Side-chain replacements in a minibinder directed at a DUF4433 domain

The target was a bacterial DUF4433 domain-containing protein.

Target sequence: MGALFHISDDPAIARFEPRMADGGVPLVWAIDAAHVAHYLLPRDCPRVCFRAGPAATPEDRARLIGPTAARAVVAIEAAWLARAASATLYCYTMPPEGFALRDEVAGYYVSALPAVPLAVRRIDDALAELLGHGVELRVTPSLWPLCDAVAASSLDFSCIRMRNAQPRGEGLGA

Starting binder sequence: MTAEEVIKKFKEILESEDYSSEALLELLKENPELMTFKVLKEFMKLMAQWYRKTKKFTDEDQEVYNYIDDLQFF

Predicted starting complex, target first:
């Protein structure tokens, strides 16, 4: 297990307490290094993250990812660009004890135990750091067409905080 | 019920002529131990495929999606 992180806008978390997911066991969440860029955004910022995994077809890669040097795509809505660009975030390095892999595709690790972070680092330019992970940032008027296309594809994906995206049916030119 | 069976049931409800978003929510709430991230992502895939075919997605359908989304994230 490599390094684990928790990204937050709160600078002063002394201990991460397990939180109840609806219908589930209370858990502390962490993300691995390969996927941490998915979280280098304001907490409530909706985002669609995707990459070509082992099952990805050449057709879906060409159609949705295209010719890019990036290892993954992180897409946000235009309405969130200014907030994302100005956000101050904190990267907590999480202790390995008690964490187990929950979702290999998204790089999610969970623990049922409280976790005391090993370190905290302030991030003043979250978008620069996101891009430094070798991911492509896409900014689009509405995430729903991309989210639906990616979810219906052979690509590995995470759709995060989509309740905060513009409502379905709002297209380009509105 | 198994993970494969709950995914199949979710798909059957979506494709039913008398489809009900309440029936989807009931399925999720009755099977909380099966609501792993892998299963929830399959539900999202099914809803995306369903929307592409039907071109209809009500506020009630969106509430099912929001419920799934909340289970994936703390």
């Amino acid at each position: 297990m490599g390094a684990l992180f928790h990204i937050s806008d709160d600078p002063a978390i002394a201990r991460f307490e397990p939180r109840m997911a609806d219908g589930g066991v209370p858990l502390v969440w962490a993300i691995d290094a390969a996927h941490v860029a998915h979280y280098l955004l304001p907490r409530d910022c909706p985002r669609v993250c995707f990459r070509a995994g082992p099952a990805a077809t050449p057709e879906d890669r060409a159609r949705l990812i295209g010719p890019t040097a990036a290892r993954a795509v992180v897409a946000i809505e235009a309405a969130w660009l200014a907030r994302a660009a100005s956000a101050t975030l904190y990267c907590y390095t999480m202790p390995p004890e008690g964490f187990a892999l929950r979702d290999e595709v998204a790089g999610y690790y969970v623990s049922a135990l409280p976790a005391v972070p090993l370190a905290v680092r302030r991030i003043d330019d979250a978008l620069a750091e996101l891009l430094g992970h070798g991911v492509e940032l896409r900014v689009t008027p509405s995430l729903w067409p991309l989210c639906d296309a990616v979810a219906a594809s052979s690509l590995d994906f995470s759709c995060i905080r989509m309740r905060n995206a513009q409502p379905r049916g709002e297209g380009l030119g509105a | 019920m198994t993970a494969e069976e709950v995914i199949k049931k979710f798909k059957e409800i979506l494709e039913s002529e008398d489809y009900s978003s309440e029936a989807l929510l009931e399925l999720l709430k009755e099977n909380p131990e099966l609501m792993t991230f892998k299963v929830l992502k399959e539900f999202m895939k099914l809803m995306a495929q369903w929307y592409r075919k039907t071109k209809k997605f009500t506020d009630e359908d969106q509430e099912v999606y929001n419920y799934i989304d909340d289970l994936q994230f703390f």

All structures and outcomes below were computed, and none was measured in an assay.

The first mutant, Asn66Lys, used the starting binder as the template, the best design to date. Asn66, in the binder's fourth helix, lay against target Arg163. The replacement appeared unfavorable to predicted binding and was dropped. Lysine still touched Arg163, but probably at the cost of bringing positive charges together.

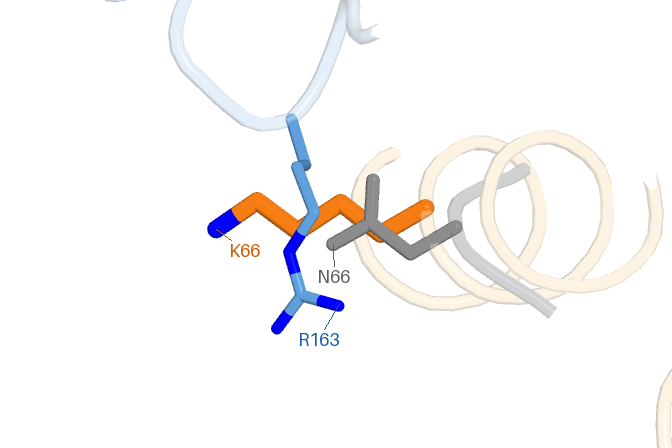
Asn66Lys beside target Arg163, with the old side chain in gray, the new one in orange and target residues in blue. Only one of the repeated predictions is pictured each time, with dashes for its possible hydrogen bonds; some don't hold up in repeat predictions, and the text doesn't count them.

Asp69Glu lengthened an acidic side chain in the same helix, where aspartate only grazed the target segment from Cys159 to Arg163. The prediction flagged a possible affinity gain, and this mutant became the template. Glutamate lay along target Arg161 and Met162, hydrogen-bonded to the backbone of Met162 and Arg163, and formed a salt bridge with Arg163. The extra methylene group apparently brought the carboxylate within reach of these partners.

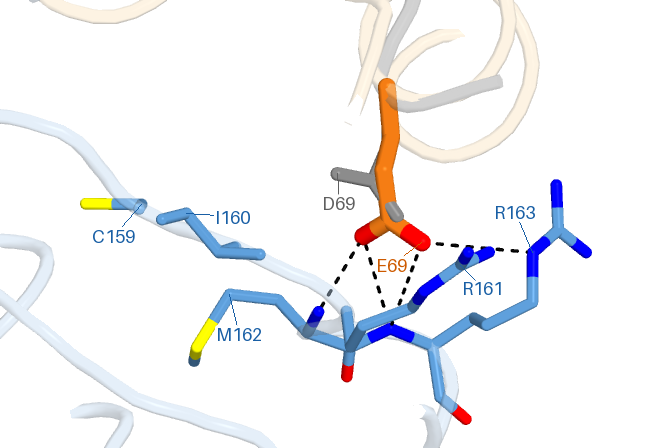
Asp69Glu with target Cys159, Ile160, Arg161, Met162 and Arg163.

Asp70Arg reversed the charge of the next binder residue, which formed a salt bridge with target Arg163 but also sat near the like charge of target Asp22. Following this replacement, predicted binding was sharply reduced, and the template was kept. The mutant could not be placed reliably on the target. Any relief near Asp22 was presumably outweighed by exchanging attraction to Arg163 for repulsion.

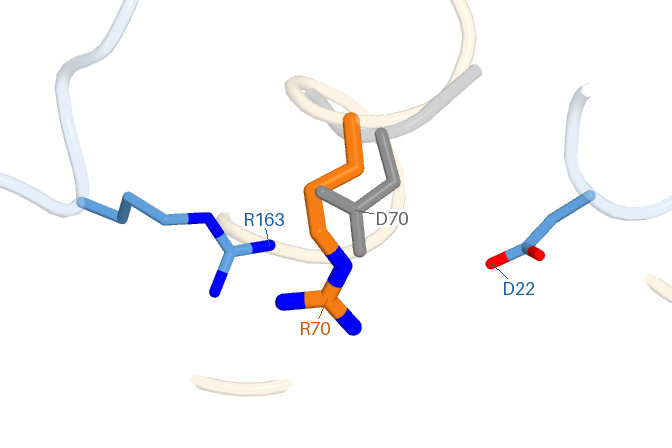
Asp70Arg, laid onto the template's pose, with target Asp22 and Arg163.

Phe37Leu altered the binder's third helix, where the phenyl ring rested against target Trp29, Arg102, Asp103, Ala106 and Tyr108. Leucine seemed unfavorable to binding in the model and was not retained. It kept Arg102, Asp103 and Tyr108 but lost Trp29 and Ala106, suggesting that a broad aromatic ring covered this patch better than a smaller, branched side chain.

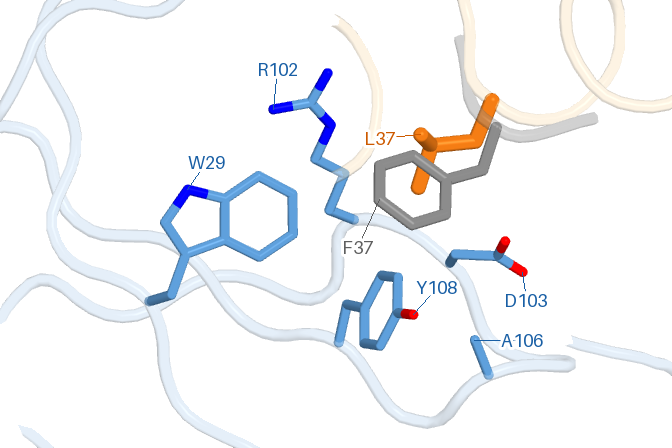
Phe37Leu with target Trp29, Arg102, Asp103, Ala106 and Tyr108.

Phe74Trp enlarged the binder's C-terminal residue, which in the template touched target Tyr39. This replacement was flagged as probably neutral for predicted affinity, so phenylalanine stayed. Tryptophan reached target His6 and Trp29 as well as Tyr39, and its backbone hydrogen-bonded to target Arg43 and Arg161. These additional contacts brought no evident benefit, a reminder that a more extensive interface need not be a better one.

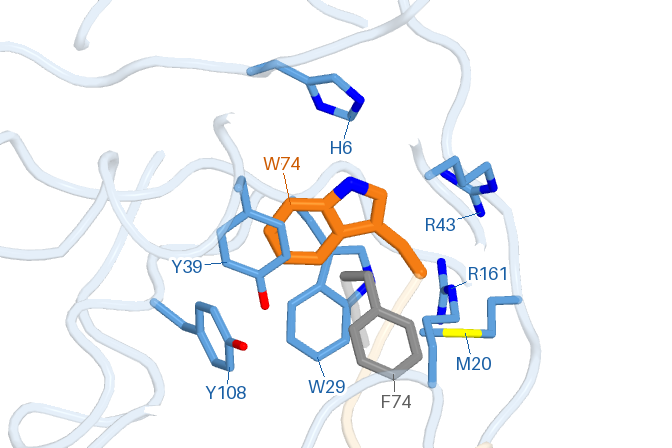
Phe74Trp with nearby target residues, including His6, Trp29, Tyr39, Arg43 and Arg161.

Lys38His changed a third-helix residue that had no persistent contact with the target. After the replacement, computed binding was weaker, and the mutant was set aside. Histidine made no lasting contact either, so the local interactions did not explain the result. An indirect effect was possible, since binder Tyr51 lost touch with target Arg168 and histidine generally favors helices less than lysine does.

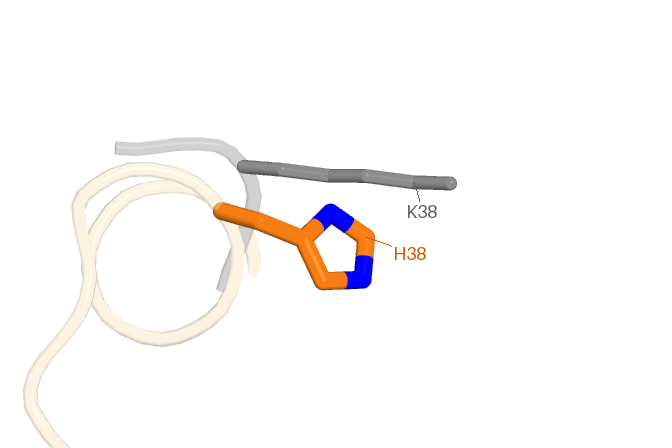
Lys38His, with no target residue close enough to be drawn.

Phe57Leu lay in the binder loop between the third and fourth helices. Phenylalanine leaned on target Arg168, and its backbone hydrogen-bonded to that of target Gly173. The replacement appeared highly unfavorable to predicted binding and was discarded. Leucine still met Arg168, but the bond to Gly173 disappeared, as did the contact between binder Tyr51 and Arg168. Aromatic rings associate well with the flat, charged end of arginine, and this ring may have helped hold the target's C-terminal loop in place.

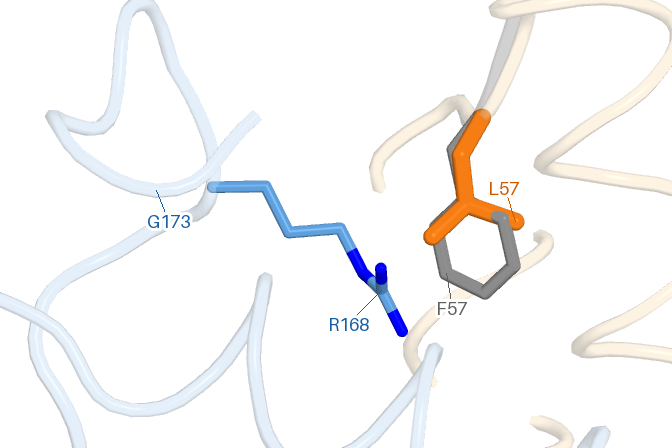
Phe57Leu with target Arg168 and Gly173.

Gln62Leu put a hydrophobic side chain in the fourth helix, where glutamine only brushed target Trp144 and Arg168. The calculation indicated little or no change in affinity, and the template stood. Leucine settled against Trp144, a reasonable nonpolar pairing, but that contact apparently added little.

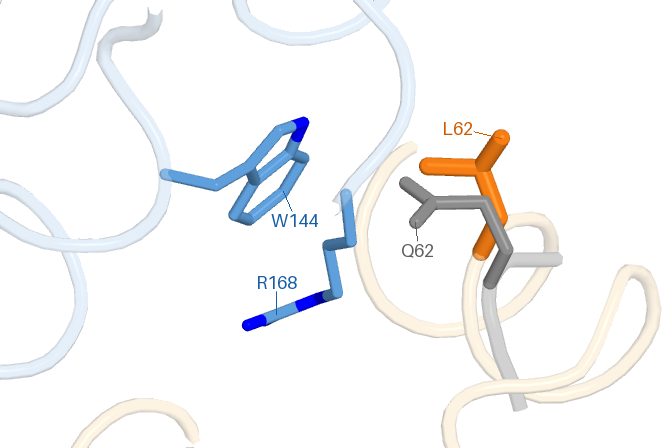
Gln62Leu with target Trp144 and Arg168.

Lys41Arg preserved a positive charge in the third helix. The lysine formed a salt bridge with target Asp103, touched target Phe157 and hydrogen-bonded to its backbone. Following the replacement, predicted binding was enhanced, and Arg41 joined Glu69 in the template. Arginine gave up the backbone bond but kept the salt bridge and the Phe157 contact, and it also reached target Val105. Its longer side chain and planar tip probably suited a site that combined an acidic residue with nonpolar surface.

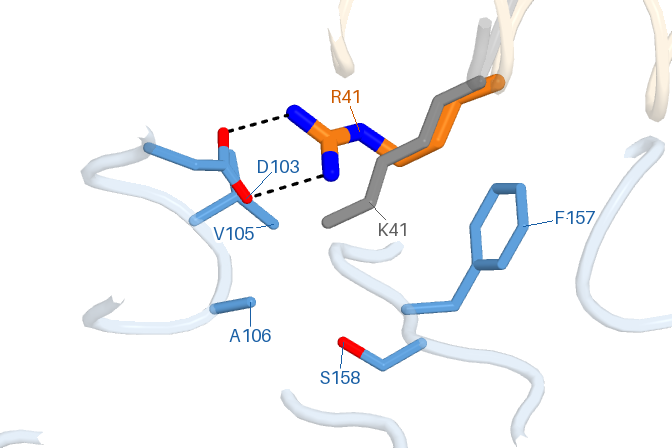
Lys41Arg with target Asp103, Val105, Ala106, Phe157 and Ser158.

Phe74Gln made the binder's C-terminal side chain polar. In the current template, the phenylalanine lay against target Tyr108. Glutamine seemed favorable to modelled binding and was carried forward. It rested against target Trp29, with backbone hydrogen bonds to target Arg43 and Arg161, while binder Phe37 exchanged its Trp29 contact for one with Ala106. Tryptophan had made the same backbone bonds without a gain, so they were unlikely to be the whole explanation. A slimmer, polar side chain may have been easier to accommodate near these arginines.

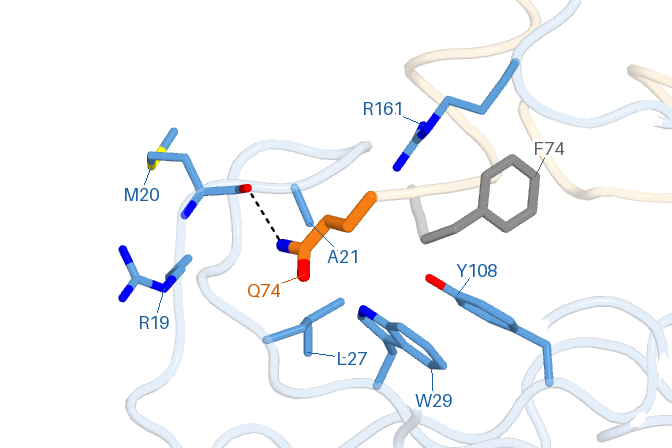
Phe74Gln with nearby target residues, including Leu27, Trp29, Tyr108 and Arg161.

Asn66Asp placed a negative charge on a binder residue that now both touched target Arg163 and hydrogen-bonded to it through the binder backbone. The prediction warned of a possible affinity loss, and asparagine was retained. Aspartate preserved both interactions but formed no salt bridge. It may have crowded the negative charges of binder Glu69 and Asp70, which already engaged Arg163. With lysine also disfavored, a neutral side chain seemed to suit this position.

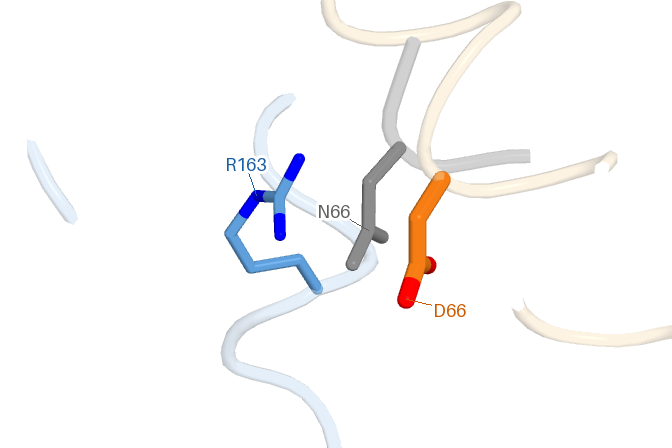
Asn66Asp with target Arg163.

Gln72Ala shortened a side chain at the end of the fourth helix, where the binder backbone hydrogen-bonded to target Tyr108. With this replacement, computed binding fell steeply, and the mutant was abandoned. Alanine had only a marginal contact with Tyr108, and the backbone bond from binder Gln74 to target Arg43 was also lost. Although the lost bonds involved the binder's main chain, the glutamine side chain may have helped position the terminus to make them.

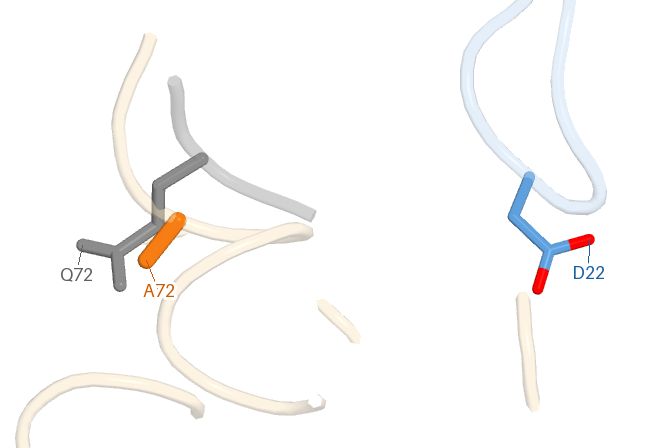
Gln72Ala with target Asp22.

Leu71His altered the neighboring binder residue, which lay just at the edge of contact with target Asp22 and Arg102. Histidine appeared strongly unfavorable to predicted binding, so leucine remained. The new side chain still only skimmed Asp22, while binder Phe37 lost target Arg102 and binder Tyr51 lost target Arg168. The faint contacts at position 71 did not account for so large an effect; leucine may instead have supported the binder's own fold.

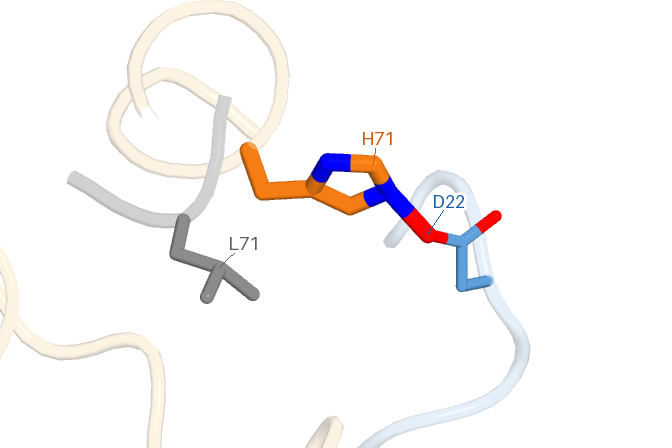
Leu71His with target Asp22.

Glu69Tyr exchanged the binder's glutamate for an aromatic residue. Glu69 lay against target Arg161, hydrogen-bonded to the backbone of Arg161, Met162 and Arg163, and formed a salt bridge with Arg163. A large possible loss of affinity was flagged in the model, and the template was unchanged. Tyrosine touched target Cys159 and Ile160 and kept the bond to Arg161, but lost the other hydrogen bonds and the salt bridge. Nonpolar contact was apparently a poor substitute for a carboxylate facing backbone amides and a positive charge.

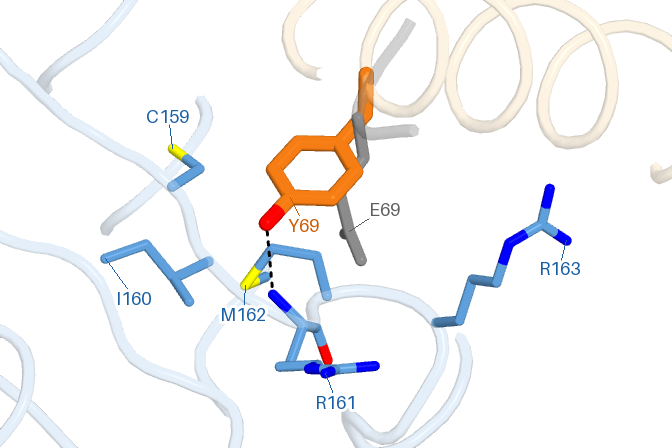
Glu69Tyr with target Cys159, Ile160, Arg161, Met162 and Arg163.

Glu69Arg reversed the charge at the same site, where glutamate engaged the target backbone from Arg161 to Arg163 and the charge of Arg163. Following the reversal, predicted binding was greatly reduced, and Glu69 was kept. No dependable bound arrangement emerged. Arginine could not accept hydrogen bonds as the carboxylate had, and it was probably repelled by the target's arginines. Together with the aspartate and tyrosine results, this implied a need for both negative charge and sufficient reach.

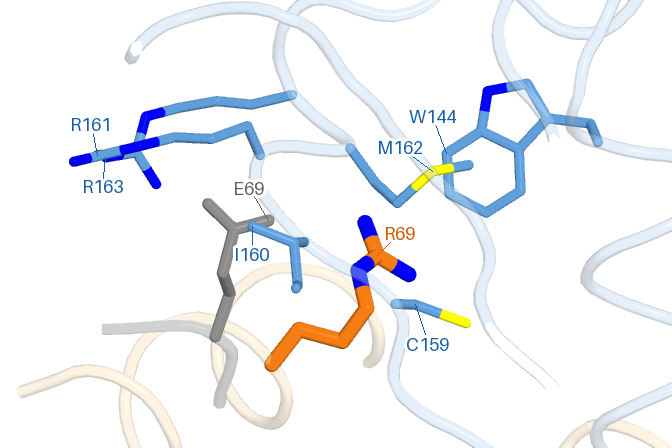
Glu69Arg with target Trp144, Cys159, Ile160, Arg161, Met162 and Arg163.

Gln72Trp introduced a bulky ring at the binder residue whose backbone hydrogen-bonded to target Tyr108. The replacement seemed very unfavorable to computed binding and was not adopted. Tryptophan lay against Tyr108, but the hydrogen bond vanished and binder Phe73 lost its own contact with that tyrosine. Because both a smaller and a larger side chain had broken this bond, glutamine probably maintained a local geometry that neither could reproduce.

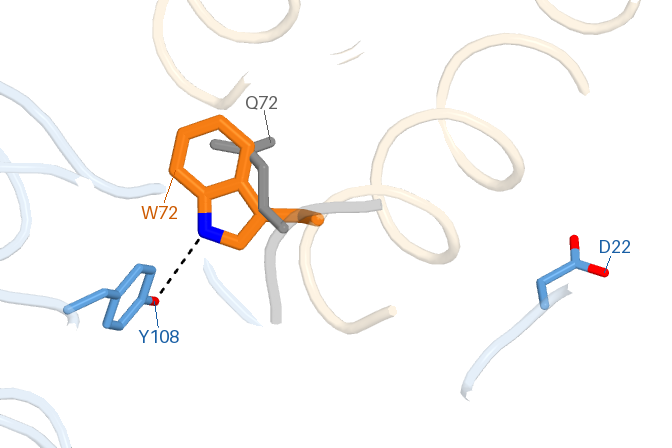
Gln72Trp with target Asp22 and Tyr108.

Asp70Glu lengthened the binder side chain that formed a salt bridge with target Arg163, without altering its charge. The prediction signalled a large possible affinity loss, and aspartate stayed. Glutamate lost the salt bridge and scarcely met Arg163, while the third helix lost contacts with target Ala106, Ala152 and Cys159. The extra methylene group that had helped at position 69 apparently misplaced the carboxylate here. As with arginine at this position, disruption of the pairing with Arg163 was the likely cause.

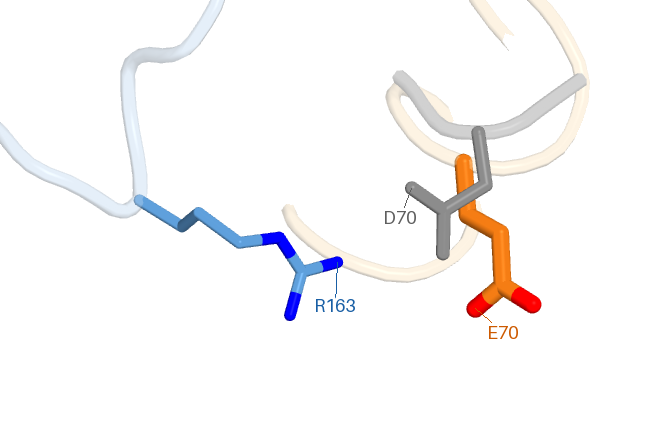
Asp70Glu with target Arg163.

The best design overall was Lys41Arg/Asp69Glu/Phe74Gln. It was predicted to bind far better than the starting binder, and its interface was modelled with confidence.

Final binder sequence: MTAEEVIKKFKEILESEDYSSEALLELLKENPELMTFKVLREFMKLMAQWYRKTKKFTDEDQEVYNYIEDLQFQ

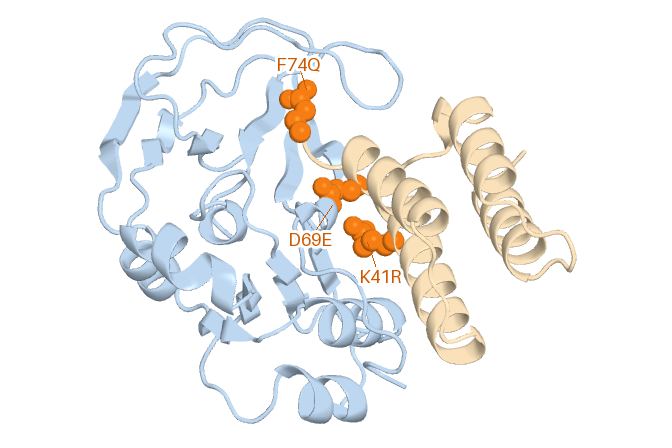
The whole final complex, with the target in pale blue, the binder in pale orange and the side chains that differ from the start as orange spheres.

For this target, the predictions favored precisely placed acidic groups around target Arg163: a long glutamate at binder position 69, which also reached the target backbone, and a short aspartate at 70, with neutral asparagine nearby at 66. They favored arginine at binder position 41, facing target Asp103, Val105 and Phe157. Phenylalanine was preferred to leucine both at binder position 37, against the target patch around Tyr108, and at 57, against target Arg168. Near the binder's C terminus, glutamine was preferred at 72, beside target Tyr108, and at 74, beside target Trp29. Binder Tyr51, Tyr65 and Phe73 also contributed contacts, but their importance was not tested.

The predictions argued against positive charge at binder positions 66, 69 and 70, a further acid at 66, tyrosine at 69, glutamate at 70, and either alanine or tryptophan at 72. Histidine was disfavored in place of binder Lys38 and Leu71, even though these residues had little or no direct contact with the target. Extra nonpolar contact from leucine at 62 or tryptophan at 74 offered no predicted advantage.